The target was a DUF3127 domain-containing protein from Caudoviricetes: MELNVKIHSIGQTQNVSDKFSKREFVVETQEEYKQYLLLQVTKDKCGLLDSYKVGQEVKVSLNLRGRLWTNPEGVEKCFNTLECWKISNDSETSNLSSEPTSTQQATAPSGDDSGLPF

The starting design was a 63-residue minibinder: SNDNIMLNFFAAMEVMEEYADKRGISGARRRRFRRRFERRVLALGAQYVPLGIVRRLLREAEQ

Modelled complex:
Amino acid sequence: MELNVKIHSIGQTQNVSDKFSKREFVVETQEEYKQYLLLQVTKDKCGLLDSYKVGQEVKVSLNLRGRLWTNPEGVEKCFNTLECWKISNDSETSNLSSEPTSTQQATAPSGDDSGLPF
Amino acid sequence: SNDNIMLNFFAAMEVMEEYADKRGISGARRRRFRRRFERRVLALGAQYVPLGIVRRLLREAEQ
């Protein structure tokens, strides 16, 4: 599944174990009613984000993952994860505006390491 | 610390597979270990689980 999105925040790489690292980032959808999506890259894909900045418009390729579970009280829960496996420049903006002359992008804030939803 | 890293279900399963590889858990023993670990993680009923808890559940699933 592919989406055109704007990068809202970029988290730090977390080295979970010897062979497993993850990195979370938040994007906003380019719909009439913006949605904020928590995305994750894992393992060798964590470095994909090194080439991108907050506020940049990109295309993300996602795997939508989910698991069902019914608790002891009989209530069903669904756990979803948006796994990003590819990031590319938005073709509308990547080549013509990928080097914006403006470091005055007023919104070049540091990524928020606490931006994870709970 | 590393133990405070929050993992979703799928990240926890990645950690489990690496643990099984390192400990030489294979074949039918691996399938049983995986099921035991999975049940324990899901029983927490949480979207995210601390890595320290995942490590404890791995040890429990292996016994």
């Amino acid at each position: 599944m592919e989406l055109n999105v704007k990068i809202h925040s970029i988290g730090q790489t977390q080295n979970v174990s010897d062979k497993f690292s993850k990195r979370e980032f938040v994007v906003e959808t380019q719909e009439e009613y913006k949605q904020y999506l928590l995305l994750q890259v894992t393992k060798d894909k964590c470095g994909l984000l090194d080439s991108y900045k907050v506020g940049q418009e990109v295309k993300v390729s996602l795997n939508l993952r989910g698991r069902l579970w019914t608790n002891p009280e009989g209530v069903e829960k669904c756990f979803n994860t948006l796994e990003c496996w590819k990031i590319s420049n938005d073709s509308e903006t990547s080549n013509l505006s990928s080097e914006p002359t403006s470091t005055q992008q007023a919104t070049a804030p540091s990524g928020d390491d606490s931006g994870l939803p709970f | 610390s590393n133990d405070n890293i929050m993992l979703n279900f799928f990240a926890a399963m990645e950690v489990m597979e690496e643990y099984a590889d390192k400990r030489g858990i294979s074949g039918a023993r691996r399938r049983r270990f995986r099921r035991r670990f999975e049940r324990r993680v899901l029983a927490l009923g949480a979207q995210y689980v601390p890595l320290g808890i995942v490590r404890r559940l791995l040890r429990e699933a292996e016994q």

The site lay mostly on the target's strands. It offered hydrophobic side chains (Val16, Phe20, Trp69, Phe79), polar ones (Ser17, Gln40, Thr81) and plenty of positive charge (Lys22, Lys43, Arg65, Arg67, Lys77), with Asp18 and Lys19 on an adjoining loop. The binder met this surface mainly with its N-terminal loop, first helix, second helix and the loop that followed. All structures and outcomes described here were computed from models of the interface, and none was measured.

## Trial 1: N8F

N8F, in the binder's N-terminal loop, made predicted binding much weaker. Asn8 had hydrogen-bonded to the target's Thr81, which a phenylalanine side chain cannot do. The variant could not be placed reliably on the target, so the lost bond and added bulk were only plausible causes.

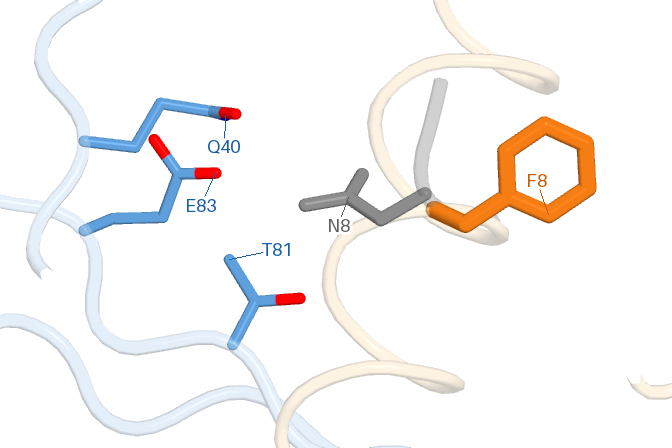
N8F laid onto the earlier pose, with the old side chain in gray, the new one in orange and target residues Gln40, Thr81 and Glu83 in blue. Here and below, any dashes link polar atoms that lie close in one sampled model; the description keeps to bonds found in a majority of the models.

## Trial 2: L42D

Predicted binding was essentially unchanged by L42D, in the second helix. Leu42 had rested against the target's Arg67 and Trp69. Aspartate kept both the contact and the backbone hydrogen bond with Trp69 and formed a salt bridge with Arg67, while the binder's Asn2 gained a hydrogen bond to the backbone of target Val16. The new polar contacts seemed only to repay the lost hydrophobic one, and the swap was not kept.

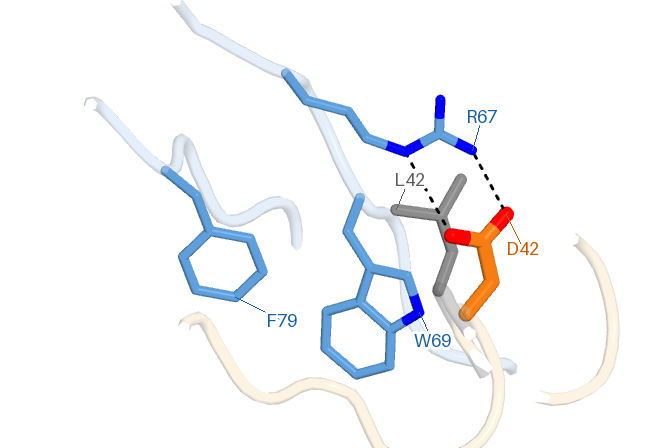
L42D beside the target's Arg67, Trp69 and Phe79.

## Trial 3: N8H

N8H had a large negative predicted effect. Histidine can form hydrogen bonds, so it might have replaced the binder's Asn8 opposite target Thr81, but this variant also lacked a dependable pose. Both rings having fared poorly, the position appeared to need a side chain that was compact as well as polar.

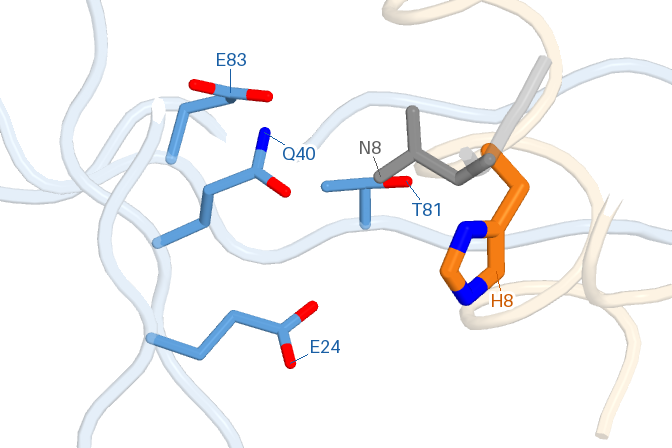
N8H laid onto the earlier pose, near the target's Glu24, Gln40, Thr81 and Glu83.

## Trial 4: N2F

Near the binder's N-terminus, N2F left predicted binding about where it was. Asn2's hydrogen bond to the backbone of target Asn15 gave way to a contact with Pro117 in the target's tail, and the binder's Ile5 lost touch with target Gln14. Either these contacts mattered little or the changes balanced. The starting design remained the incumbent.

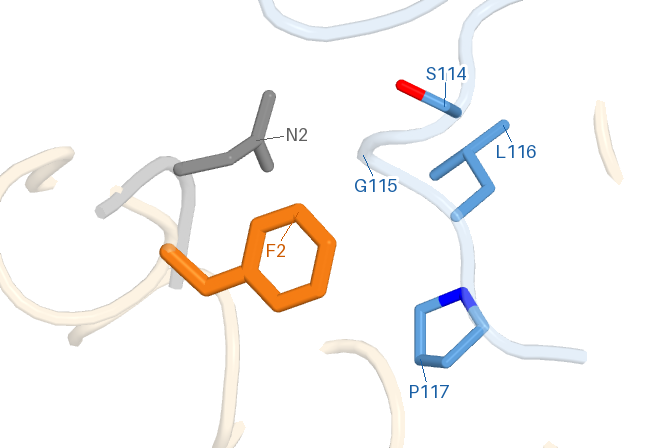
N2F with the old binder laid onto the new pose, beside target residues Ser114 to Pro117.

## Trial 5: F10S

Predicted binding was weaker with F10S, in the first helix. The ring of Phe10 had lain across the target's Arg65, Gly66 and Thr81. Serine was probably too small to cover that patch, although the variant's placement was too uncertain to confirm it.

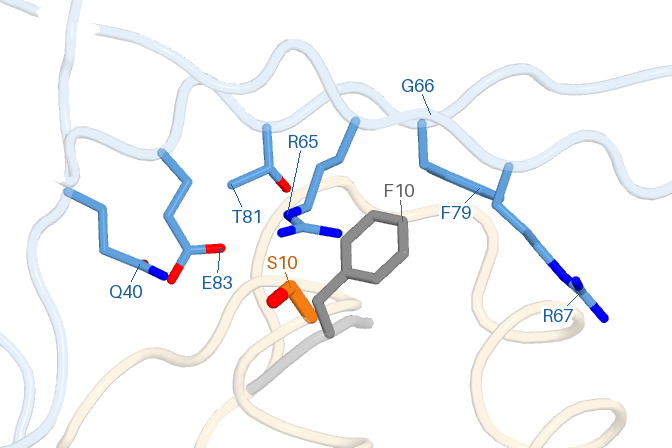
F10S among target residues including Arg65, Gly66, Arg67 and Thr81.

## Trial 6: E18N

Farther along the first helix, E18N reduced predicted binding. Glu18 had hydrogen-bonded to the target's Ser17 and to the backbone of its Asp18 and Lys19. Asparagine is shorter and uncharged and may have been unable to hold that network, but no trustworthy pose emerged to show what it did.

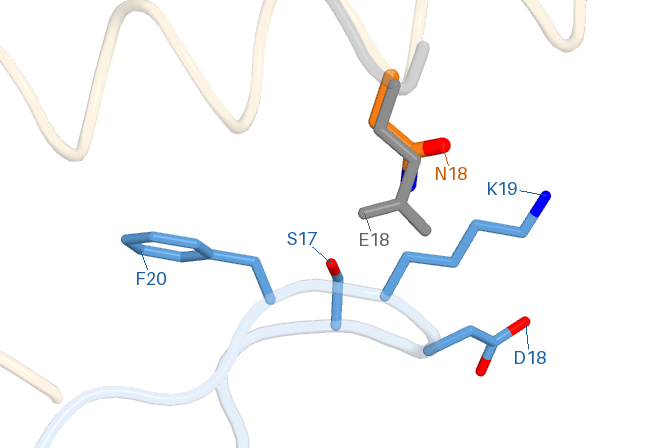
E18N beside the target's Ser17, Asp18, Lys19 and Phe20.

## Trial 7: G45E

G45E, in the loop after the second helix, improved predicted binding. Gly45 had offered only a backbone hydrogen bond to the target's Lys77. Glutamate formed a salt bridge with that lysine, lay against target Trp69 and Asn71, and hydrogen-bonded to Asn71. A long acidic side chain apparently reached surface that glycine had left unused. This variant became the incumbent.

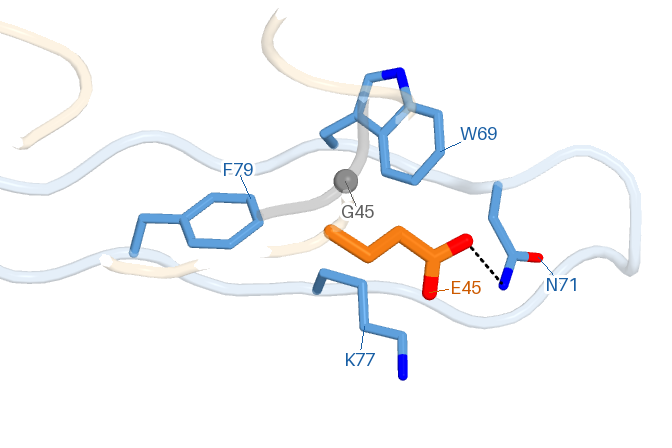
G45E with the target's Trp69, Asn71, Lys77 and Phe79.

## Trial 8: A11D

Predicted binding became much stronger with A11D, in the first helix. Ala11 had touched only the target's Phe20. Aspartate kept that contact, settled against target Lys22 in a salt bridge and hydrogen-bonded to target Gln40. These gains seemed to outweigh the nearby negative charge of target Glu83 and a lost contact between the binder's Leu7 and target Lys22. The incumbent now carried A11D/G45E.

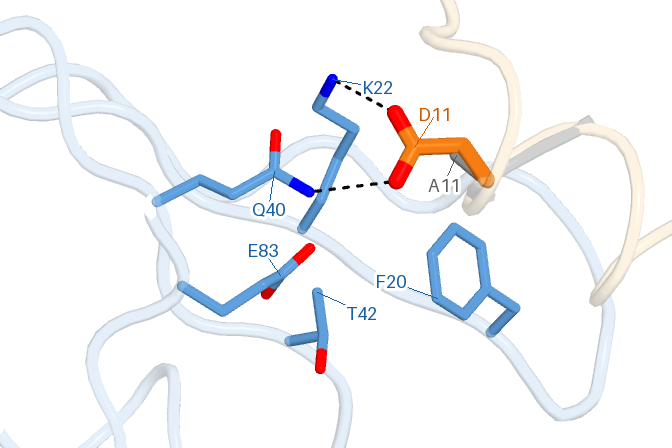
A11D among the target's Phe20, Lys22, Gln40, Thr42 and Glu83.

## Trial 9: Q47V

The predicted effect of Q47V, in the loop after the second helix, was negative. Gln47 had hydrogen-bonded to the backbone of target Asn80, whereas valine merely grazed target Phe79. The binder's Asn8 also lost its close fit against target Thr81. A short, nonpolar side chain probably lacked both the reach and the chemistry to tie this loop to the target's strand.

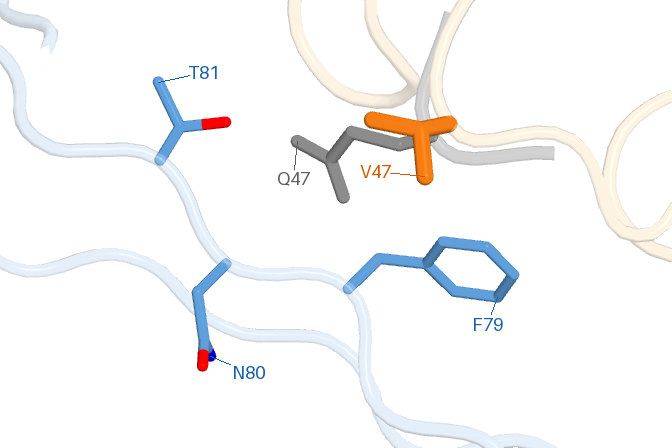
Q47V next to the target's Phe79, Asn80 and Thr81.

## Trial 10: D11I

D11I sharply reduced predicted binding. Isoleucine touched the target's Phe20, Lys22 and Gln40 but could not reproduce aspartate's salt bridge or hydrogen bond. Contacts shifted elsewhere too: the binder's Glu18 lost its bond to the backbone of target Asp18, for example, while its Gln47 gained one to the backbone of target Cys78. With alanine and isoleucine both well behind aspartate, polar pairing seemed to matter more here than filling space.

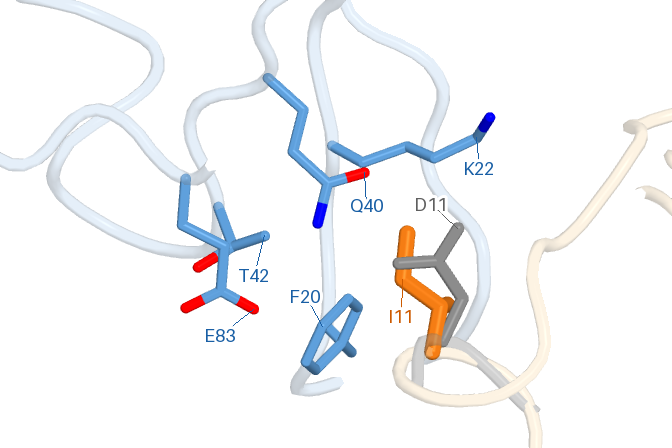
D11I among the target's Phe20, Lys22, Gln40, Thr42 and Glu83.

## Trial 11: R55K

R55K, in the third helix, made no appreciable difference to predicted binding. Arg55 had only brushed the target's Val16, and lysine found no consistent partner, as might be expected at the fringe of an interface. The binder's Lys22 also fitted less closely against target Asp18. The incumbent stood.

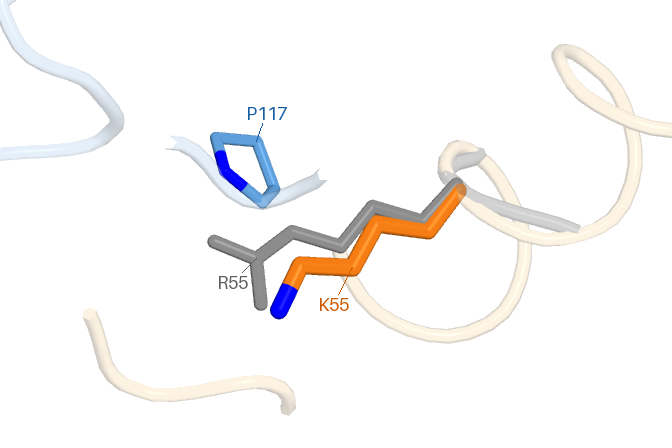
R55K with the old binder laid onto the new pose, shown with the target's Pro117.

## Trial 12: E18A

With E18A, predicted binding was far weaker. Alanine gave up glutamate's hydrogen bonds to the target's Ser17, Asp18 and Lys19, keeping just a faint contact with Lys19, and the binder's Lys22 no longer nestled against target Asp18. The swap did remove a negative charge near Asp18, but the hydrogen bonds appeared to be worth much more than that relief.

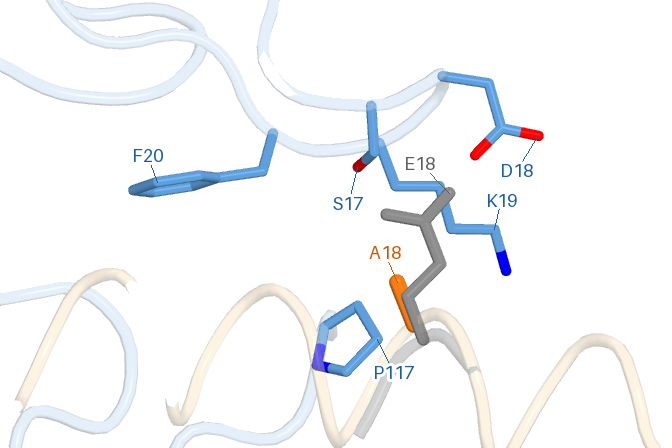
E18A with target residues Ser17 to Phe20 and Pro117.

## Trial 13: L7P

In the N-terminal loop, L7P had a strongly negative predicted effect. Proline touched the target's Val16 as leucine had, although the binder's Ile5 lost its contact with target Gln14. That small change hardly explained the size of the drop. Proline's rigid backbone may have suited the loop poorly at this position.

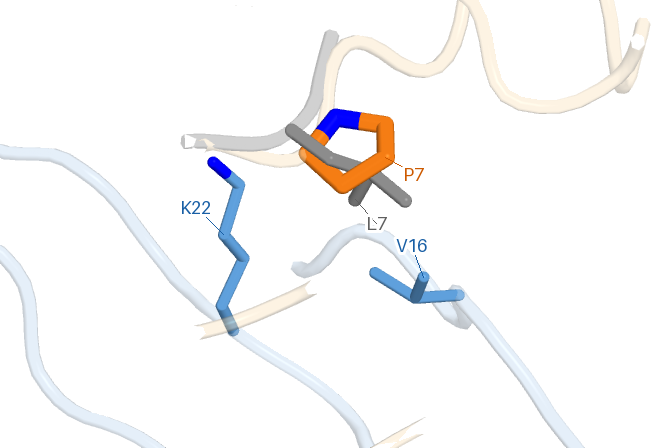
L7P beside the target's Val16 and Lys22.

## Trial 14: F10Q

F10Q weakened predicted binding greatly. In the incumbent, Phe10 covered the target's Arg65, Gly66, Arg67 and Thr81. Glutamine stayed against Arg65 and hydrogen-bonded to Thr81, but lost Gly66 and Arg67. The new bond seemed a poor exchange for the broad face of an aromatic ring.

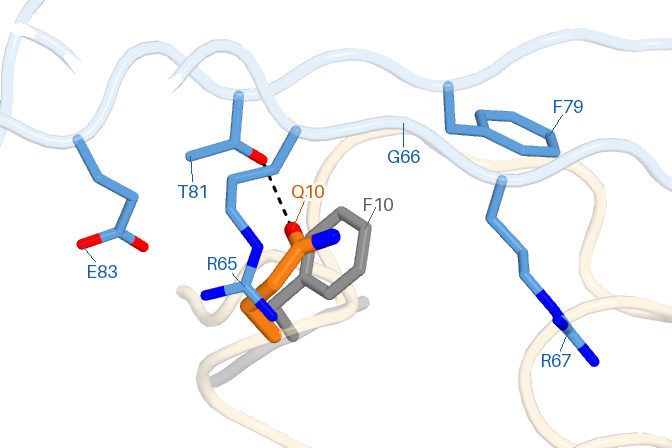
F10Q with the target's Arg65, Gly66, Arg67, Phe79, Thr81 and Glu83.

## Trial 15: F10M

Predicted binding fell steeply with F10M. Methionine kept the contacts with target Arg65 and Gly66 but not those with Arg67 and Thr81, suggesting that hydrophobicity alone was not enough. A glycine leaves a strand's backbone exposed, and a flat ring can cover such a spot and its neighbors more fully than a thin, flexible chain.

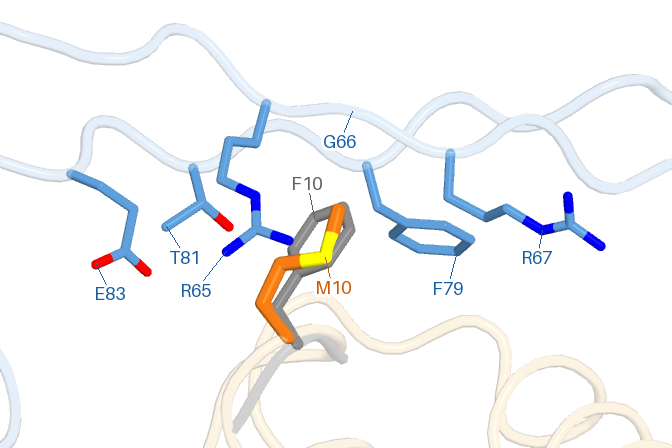
F10M among target residues including Arg65, Gly66, Arg67 and Thr81.

## Trial 16: M6P

M6P, in the N-terminal loop, was roughly neutral for predicted binding. The binder's Met6 had hydrogen-bonded to target Lys22 through its backbone, and proline preserved that bond. The side chain apparently contributed little, and the incumbent kept its methionine.

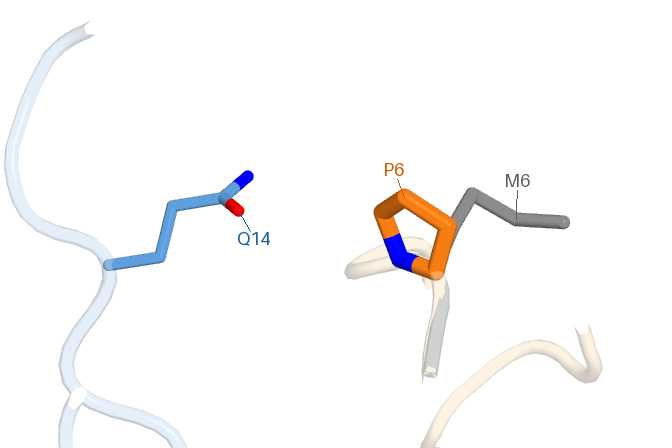
M6P near the target's Gln14.

## Trial 17: L7F

L7F left predicted binding much weaker. Like leucine, phenylalanine touched the target's Val16, but Leu51, in the binder's third helix, lost its own contact with that valine. The larger ring may have crowded it out. Taken with the proline result, this suggested that position 7 depended on leucine's particular fit, beyond simply reaching Val16.

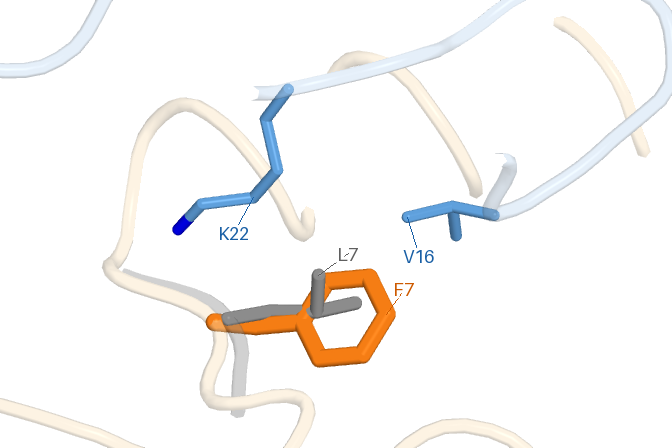
L7F beside the target's Val16 and Lys22.

## Trial 18: F10D

F10D reduced predicted binding. Aspartate formed salt bridges with the target's Arg65 and Arg67 and a hydrogen bond with its Thr81, but of the surface the ring had covered, it lay snugly only against Arg65. The binder's Glu38 also lost its salt bridge to Arg67. Charge pairing may have made the loss milder than with glutamine or methionine, without making up for the ring.

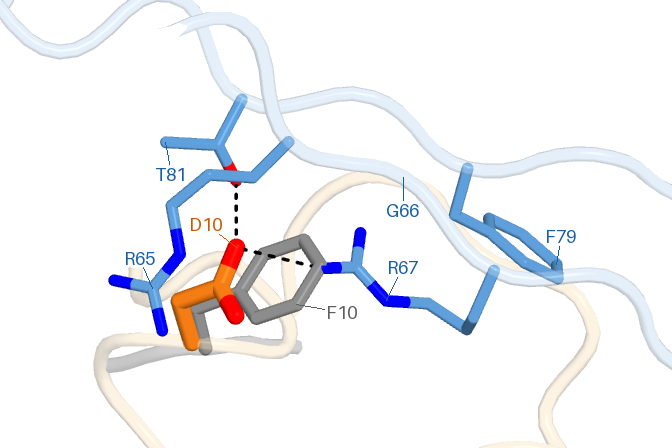
F10D with the target's Arg65, Gly66, Arg67, Phe79 and Thr81.

## Trial 19: E18H

The predicted effect of E18H was large and negative. Histidine leaned on the target's Lys19 but made none of glutamate's hydrogen bonds, and the binder's Lys22 lost its close fit with target Asp18. Along with asparagine and alanine, it pointed to a need for a carboxylate on a long side chain, well suited to accepting hydrogen bonds from a serine and a loop's backbone.

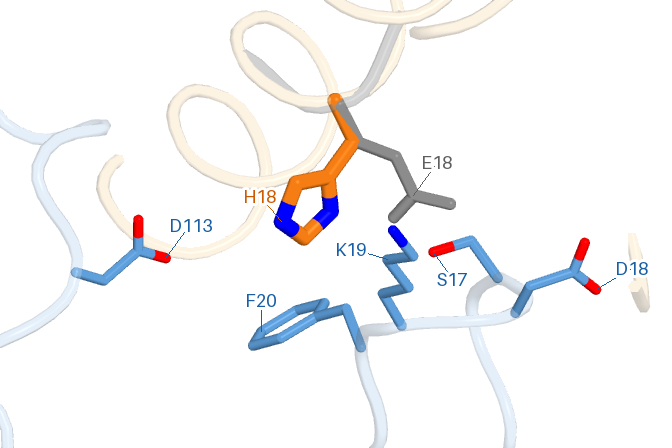
E18H with target residues Ser17 to Phe20 and Asp113.

## What the predictions favored

The best design was A11D/G45E, with a confidently modelled interface and much stronger predicted binding than the start: SNDNIMLNFFDAMEVMEEYADKRGISGARRRRFRRRFERRVLALEAQYVPLGIVRRLLREAEQ

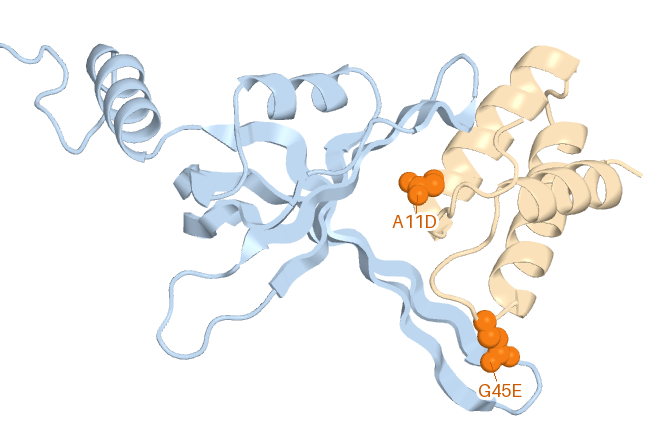
The whole final complex, with the target in pale blue, the binder in pale orange and the A11D/G45E side chains as orange spheres.

The predictions favored acidic side chains where a small binder residue had faced a target lysine with a hydrogen-bonding partner nearby. The binder's Asp11 paired with target Lys22 and Gln40, and its Glu45 with target Lys77 and Asn71. Negative charge was no general recipe, however: aspartate brought no predicted gain at binder position 42 and a loss at position 10, despite new salt bridges.

Elsewhere on the binder, the models preferred an aromatic ring at position 10 over target Arg65 to Arg67, glutamate at 18 against target Ser17 to Lys19, a compact amide at 8 by target Thr81, leucine at 7 on target Val16, and glutamine at 47 reaching the backbone of target Asn80. Binder positions 2, 6, 42 and 55 each tolerated the one swap tried. The changes to avoid, by these predictions, were rings at 7 or 8, loss of the ring at 10, a hydrophobic side chain at 11 or 47, and giving up the carboxylate at 18.